# Designing a minibinder against phospholipase A2

The target is phospholipase A2 from Dreissena polymorpha.

Target sequence: MTKVPGLCLLILVGIHAVHGSAVDFANMIRVATGKAPRQFVGYGNFCGLGGKGEVKDKIDWCCREHDRCLTEVNRGACRALFHVGFFVLDYKWAVLDNQIVCSDLNNACSAHLCECDKEAALCMANNDHHYDPDLKRPALYNFIRLFSFSFK

Starting binder: QTVRFKSARELLTRLESFIAFLDSDGDDADDAELDDLEELYALIATFFPDGDAPITRDDLQQFIQTPGFQELARRILRRQ

This is the structural model for those sequences.
Amino acid sequence: MTKVPGLCLLILVGIHAVHGSAVDFANMIRVATGKAPRQFVGYGNFCGLGGKGEVKDKIDWCCREHDRCLTEVNRGACRALFHVGFFVLDYKWAVLDNQIVCSDLNNACSAHLCECDKEAALCMANNDHHYDPDLKRPALYNFIRLFSFSFK
Amino acid sequence: QTVRFKSARELLTRLESFIAFLDSDGDDADDAELDDLEELYALIATFFPDGDAPITRDDLQQFIQTPGFQELARRILRRQ
């Protein structure tokens, strides 16, 4: 639980500042797919941290589109927050009648982030019946791969 | 298809979010992968003490050649 005090403490403090975005996305995936969100980490070429190459299947496509959505939001509605290098990315959402709903109380930045996460969770759920365990890799695998092709 | 992080602060923030994502599952598979992520965080924070400076291709090349990163990468690839 708190086995690495410095980083674990940083996560706890940082979670108060960024908690809603990352945990909310995980919970959206859980609600939409019925799977533990970590089953999608390291999936294909784009699910998880990092990503390059060809889309492996429709679930992997959902992850690439999520990455693109976040990039668009960070260049647009969240530009001021992203530019200062500080993610204050909490958003308000709920499950109403078994549907993911992003609140109208969100500011423009939070609203667009919520919609990116919602769209990805629903995309994954629509394609979950094609889940291929052979495409699941360790969480940092795709991140490490970024560097194997980026150096002289 | 390139690295999309402009600064170490951006990368470390993305790692914090990813750690929070994984920790929300609260599962036994978390221990090894969380340890790897925490190790990566520490390697980056140590190598880039000015987190706001842009990360150059030369910086990345030097970072990946460090013994710490090489050992972490080998462990991750072996687990496959």

All structures and outcomes here are computed rather than measured, with each effect drawn from a comparison of predicted interfaces.

## The binder's helices and their margins

Problem: The starting binder is the first parent. How does it fare with D27Y/D36F/I76F, which puts aromatic rings in a loop, helix 2 and helix 4?

Solution: The mutant ranks far worse and has no reliable placement on the target. In the parent, Ile76 rests against target Leu140 and Ile144, Asp36 grazes Leu140, and Asp27 has no lasting contact. The rings may crowd this hydrophobic patch, but no single replacement can be blamed.

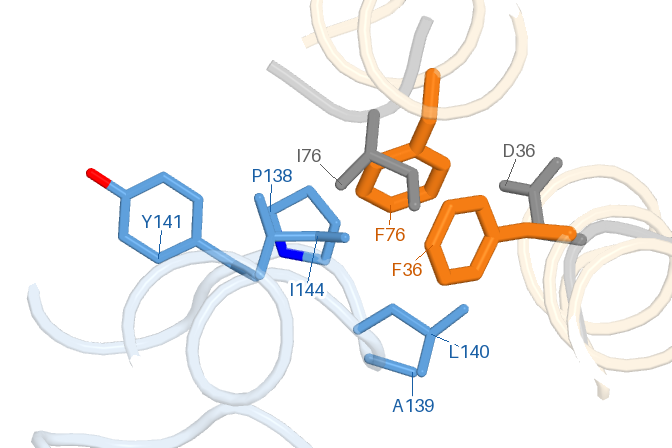
I76F and D36F are overlaid on the parent's pose near target Leu140 and Ile144, with old side chains gray, new ones orange and target residues blue. Each close-up shows one of several predicted models, with close polar atoms joined by dashes; a bond that most other predictions lack is treated as absent in the text.

Problem: What does Q61N, a shorter amide in binder helix 3, do?

Solution: Predicted affinity is essentially unchanged, and the parent stays. Neither glutamine nor asparagine touches the target consistently, so the missing methylene probably has little to disturb.

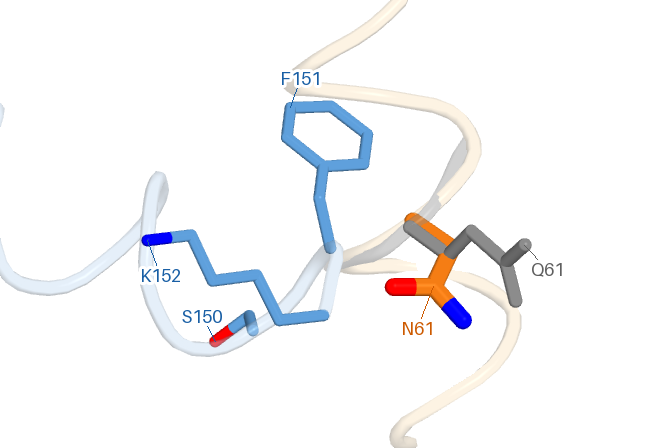
Q61N is shown with target Ser150, Phe151 and Lys152.

Problem: How does D30Q/L37V/Y41F, spanning a binder loop and helix 2, compare with the parent?

Solution: It is a much poorer predicted binder, with no dependable pose. The parent's Leu37 meets target Leu140, its Tyr41 meets target Leu10, and its Asp30 brushes target Arg38. Valine is shorter than leucine and less suited to helices, so it may loosen the packing, though the other replacements could also contribute.

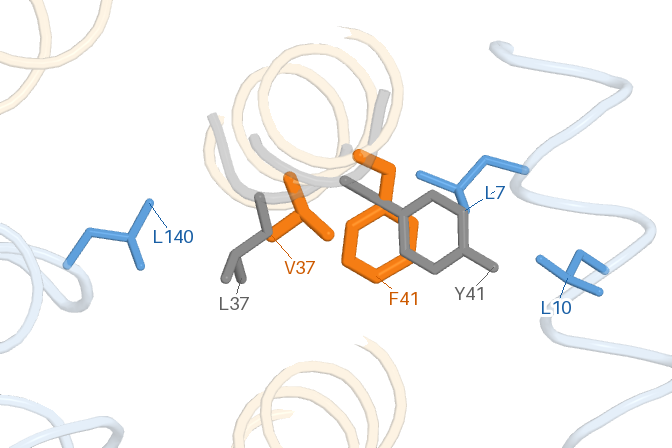
L37V and Y41F are overlaid on the parent's pose beside target Leu7, Leu10 and Leu140.

Problem: What happens when L15W enlarges a hydrophobic side chain in binder helix 1?

Solution: Predicted affinity falls sharply. Binder Leu15 lies against Leu49 in a target loop, whereas the tryptophan mutant cannot be placed with confidence. Both side chains are hydrophobic, which suggests that the indole's size or shape is the obstacle.

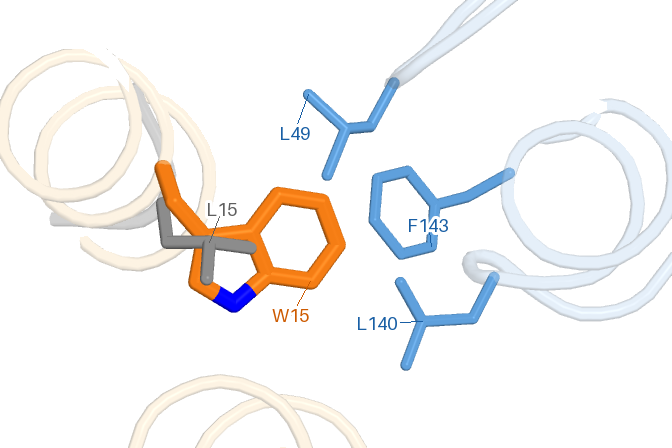
L15W is overlaid on the parent's pose among target Leu49, Leu140 and Phe143.

Problem: How does L60F, an aromatic replacement in binder helix 3, rank?

Solution: It ranks about level with the parent and is not kept. Phenylalanine touches target Phe147, as leucine does. Binder Ile64 and Phe69 lose that same residue, while binder Val3 and Ile76 gain target Leu146 and Tyr141, respectively. The gains and losses may cancel.

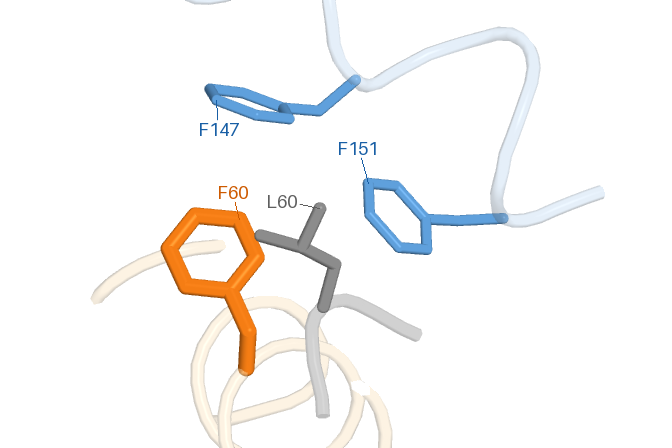
L60F appears beside target Phe147 and Phe151.

Problem: What follows from E38W, which trades an acid for an indole in binder helix 2?

Solution: The ranking hardly moves, so the parent stands. Although the pose shifts, neither side chain holds a target contact, and the added hydrophobic surface apparently goes unused.

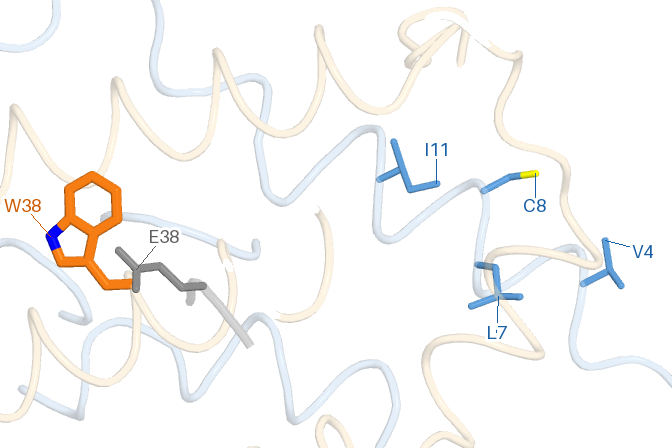
E38W is shown with target Val4, Leu7, Cys8 and Ile11.

## Around target Arg30 and Leu140

Problem: How does the binder respond to R4K/F21Y/D25M, in its opening loop and helix 1?

Solution: This mutant scores far below the parent, and its pose is uncertain. The parent's Phe21 nestles among target Phe25, Ala26, Ile29, Pro37 and Val41. Its Asp25 forms a salt bridge with target Arg30 and a hydrogen bond to the target's Arg38 backbone, while its Arg4 only skims target Asp67. Tyrosine may bury a hydroxyl in a nonpolar pocket, and methionine may suit polar neighbors poorly, but their effects cannot be separated.

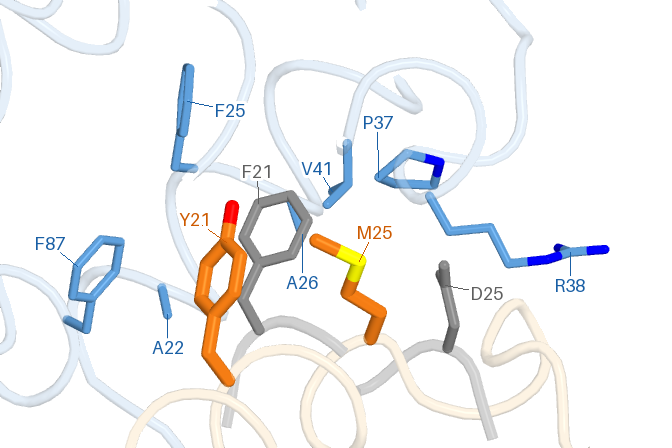
F21Y and D25M appear with target Phe25, Ala26, Pro37, Arg38 and Val41.

Problem: What is the effect of E33D, which shortens an acidic side chain in binder helix 2?

Solution: The mutant ranks better and becomes the parent. Like glutamate, Asp33 touches target Ala139 and hydrogen-bonds to its backbone, but it adds a salt bridge to target Lys136 and contact with Pro138. The shorter chain seems to position the carboxylate better against this loop. Binder Ile76 also gains target Tyr141, and binder Arg79 gains target Pro138.

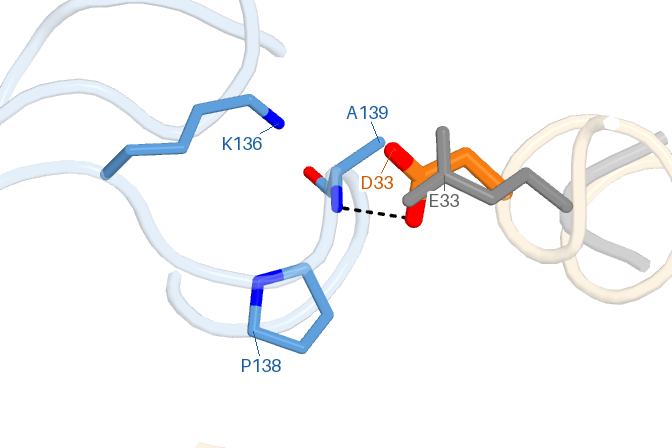
E33D is shown with target Lys136, Pro138 and Ala139.

Problem: Where does L37N, a polar replacement in binder helix 2, rank?

Solution: It ranks far worse than the parent, with no trustworthy pose. Binder Leu37 normally leans on target Leu140, and an amide is a poor partner for that hydrocarbon. The earlier mutant containing valine here is also consistent with a need for leucine's hydrophobic reach.

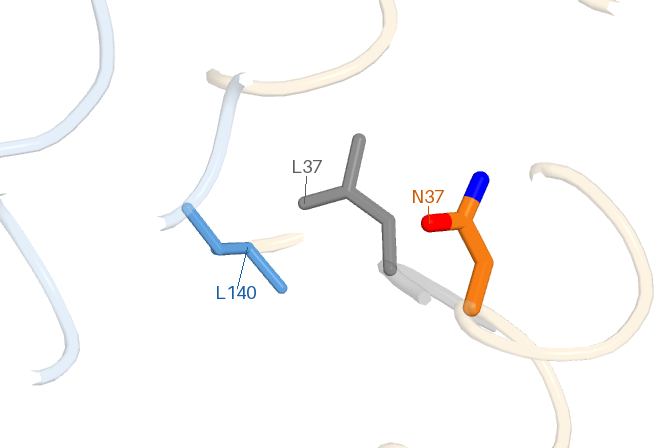
L37N is overlaid on the parent's pose next to target Leu140.

Problem: What does E10D/D25H/R79N, across binder helices 1 and 4, do?

Solution: The combination is expected to hurt. Binder Asp25's salt bridge to target Arg30 and contact with Ala36 give way to a backbone hydrogen bond between His25 and Arg30. Asn79 lacks arginine's contact with target Pro138, and neither acid at position 10 engages the target. The pose shifts, and binder Ile64 gains target Phe151. The losses may outweigh the gains, but no replacement is tested alone.

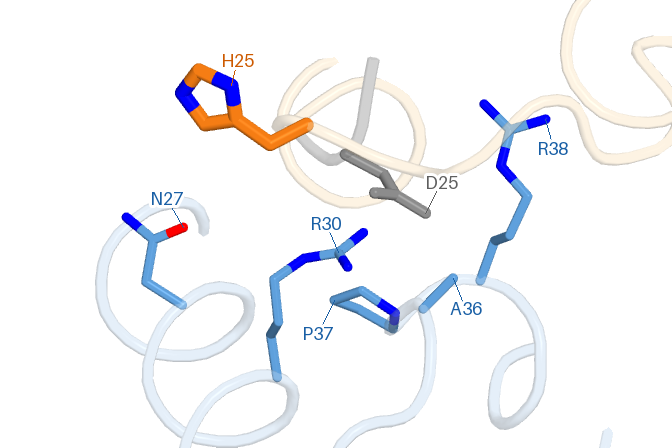
D25H appears with target Arg30, Ala36, Pro37 and Arg38.

Problem: How does L40E, which adds a charge to binder helix 2, fare?

Solution: Predicted affinity drops steeply, and no convincing complex emerges. Binder Leu40 sits against Leu140 and Phe143 on a target helix. A carboxylate there would probably shed water without finding a compensating partner.

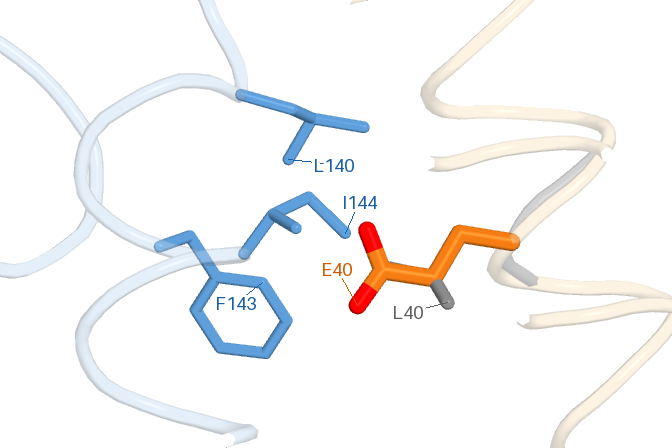
L40E is overlaid on the parent's pose by target Leu140, Phe143 and Ile144.

## Binder helix 1 and its neighbors

Problem: What changes when S17V makes a position in binder helix 1 nonpolar?

Solution: The mutant scores about even with the parent and is set aside. Serine only brushes target Ala22 and Phe87, while valine settles against target His19 and Ala22. Closer contact does not by itself guarantee higher predicted affinity.

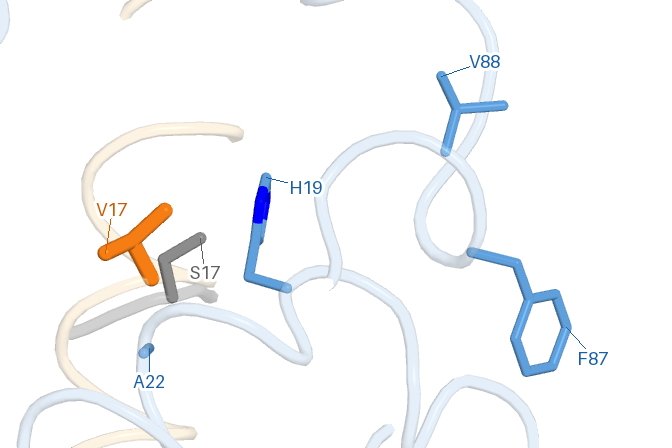
S17V is shown with target His19, Ala22 and Phe87.

Problem: How does R14A, which trims a long basic side chain in binder helix 1, compare?

Solution: It is a comparable predicted binder, and the parent is retained. Alanine loses arginine's contact with target Phe87 and the pose moves, suggesting that this contact contributes little or is easily compensated.

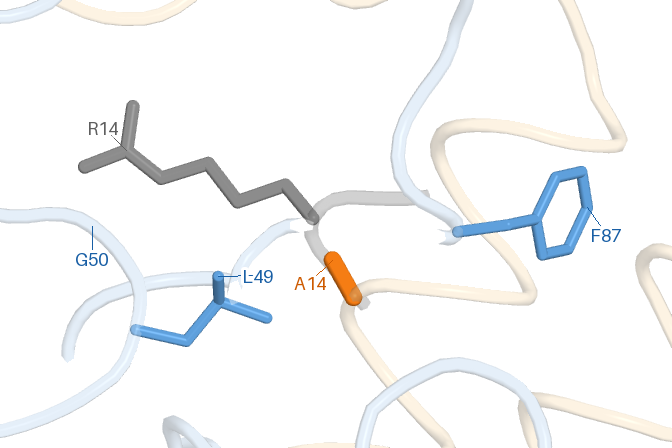
R14A appears with target Leu49, Gly50 and Phe87.

Problem: What does L40Y, an aromatic replacement in binder helix 2, do?

Solution: It is expected to hurt greatly. Leucine's contacts with target Leu140 and Phe143 give way to an unreliable pose. Since glutamate also ranks far worse, this site seems to favor a fully nonpolar side chain of moderate size.

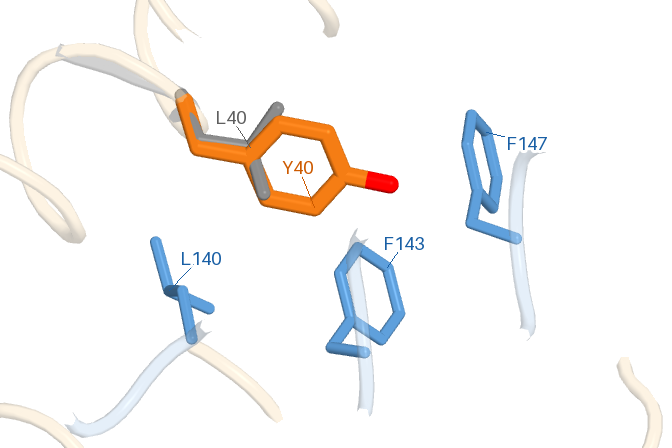
L40Y is overlaid on the parent's pose near target Leu140, Phe143 and Phe147.

Problem: How does E10L, which removes a charge from binder helix 1, rank?

Solution: There is no clear difference, and the parent stays. Leucine reaches target Phe86, where the parent's glutamate has no stable partner. However, the pose shifts and binder Leu60 loses target Phe147, possibly offsetting the gain.

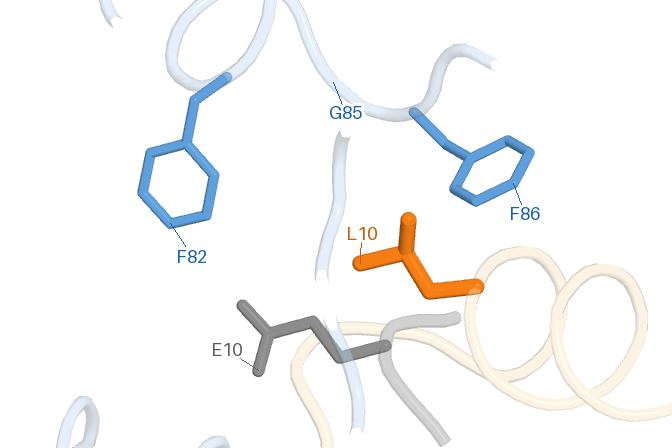
E10L is shown with target Phe82, Gly85 and Phe86.

Problem: What comes of E16A/D25S/Q80A, with smaller side chains in binder helix 1 and at the C-terminus?

Solution: Predicted affinity rises, making this mutant the parent. Ser25 gives up aspartate's salt bridge to target Arg30 and contact with Ala36. It instead makes a backbone hydrogen bond with Arg30, touches target Pro37 and Arg38, and hydrogen-bonds to the Arg38 backbone. Binder Ala80 keeps glutamine's contact with target Tyr141 and adds Pro138, although binder Ile76 loses Tyr141. Position 16 has no steady contact before or after.

The salt bridge thus appears dispensable in this combination. Serine may fit more closely than methionine or histidine, but the credit belongs to the three replacements together.

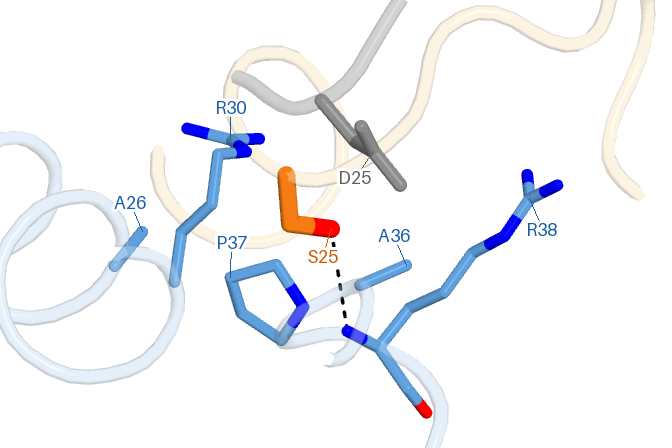
D25S appears with target Arg30, Ala36, Pro37 and Arg38.

Problem: What happens when F18Q exchanges a ring for an amide in binder helix 1?

Solution: The mutant is a better predicted binder and takes over as parent. Phe18 touches target Val41, Gly48 and Leu49, whereas Gln18 keeps only Leu49. Meanwhile, binder Phe5 and Leu11 both gain target Phe143. Removing the ring may let these other hydrophobic residues settle closer.

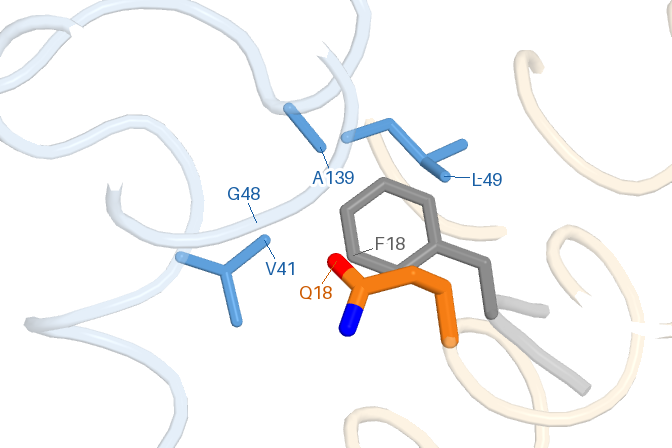
F18Q is shown with target Val41, Gly48, Leu49 and Ala139.

## Binder helix 4 and the target's Pro138 region

Problem: How does A20Q/A73W/I76L, in binder helices 1 and 4, fare?

Solution: It scores below the parent. Binder Ala20 rests against target His19, while Gln20 merely grazes His19 and Ala22. Trp73 keeps alanine's target partners, Ile144 and Phe151, and Leu76 keeps isoleucine's, Leu140 and Ile144. Binder Leu15 and Asp36 gain target Phe143 and Leu140, respectively, but binder Leu77 loses target Tyr141 and Ile144. Reshaping its neighbors may displace Leu77, though the individual effects are unresolved.

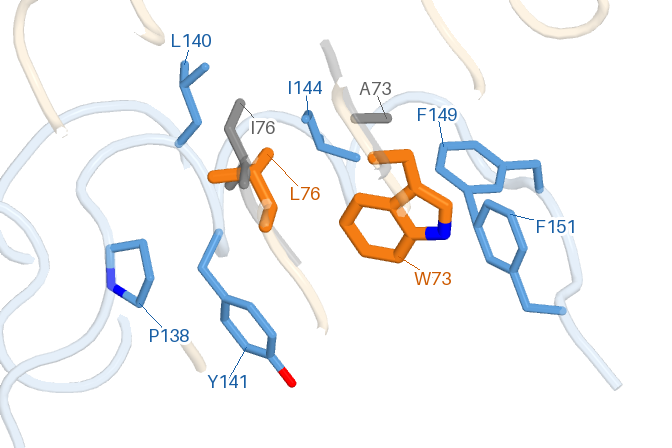
I76L and A73W appear with target Leu140, Tyr141, Ile144 and Phe151.

Problem: What is the effect of D50E, which lengthens an acid in a binder loop?

Solution: The mutant ranks far worse and is dropped. Neither acid has a steady target contact, yet the pose shifts: binder Ser25 loses target Pro37, and binder Arg79 and Ala80 lose target Pro138. The contacts do not explain why this replacement has such reach.

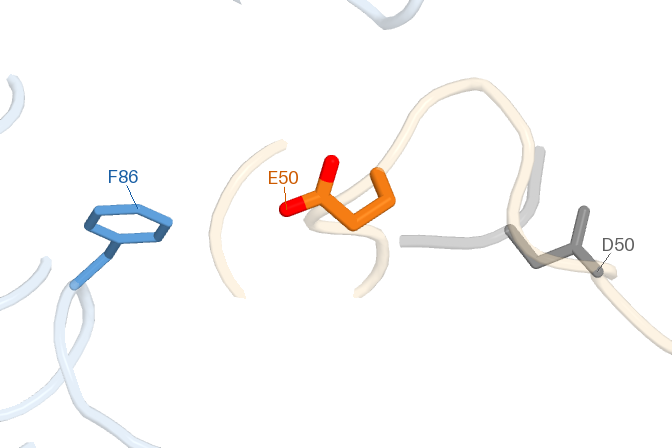
D50E is shown with target Phe86, with the parent overlaid on the mutant's pose.

## The whole interface

The best design carries E16A/F18Q/D25S/E33D/Q80A. It ranks far better than the starting binder, and its interface is predicted with confidence.

Final binder: QTVRFKSARELLTRLASQIAFLDSSGDDADDADLDDLEELYALIATFFPDGDAPITRDDLQQFIQTPGFQELARRILRRA

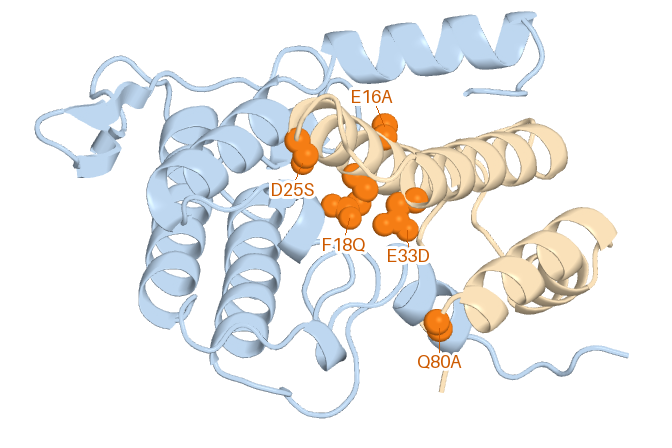
The final complex shows the target in pale blue and the binder in pale orange, with side chains that differ from the start as orange spheres.

The predictions favor a closely fitted hydrophobic face against target Leu140, Phe143 and Ile144, supplied by binder Leu37, Leu40, Ile76 and Leu77, with support from Phe5 and Leu11. Binder Leu15 covers target Leu49, and binder Phe21 fills the pocket around target Phe25 and Ile29. Single replacements support keeping leucine at 15, 37 and 40, while the case for Phe21, Ala73 and Ile76 rests on contacts and combined mutants.

At the polar sites, the predictions favor short side chains: binder Asp33 for target Lys136 and the Ala139 backbone, and binder Ser25, introduced together with Ala16 and Ala80, for target Arg30 and Arg38. They also prefer glutamine to phenylalanine at binder position 18. They disfavor the bulky or polar replacements tried at leucines 15, 37 and 40, as well as glutamate at 50, and give no clear reward for extra hydrophobic surface at binder positions 10, 17, 38 or 60.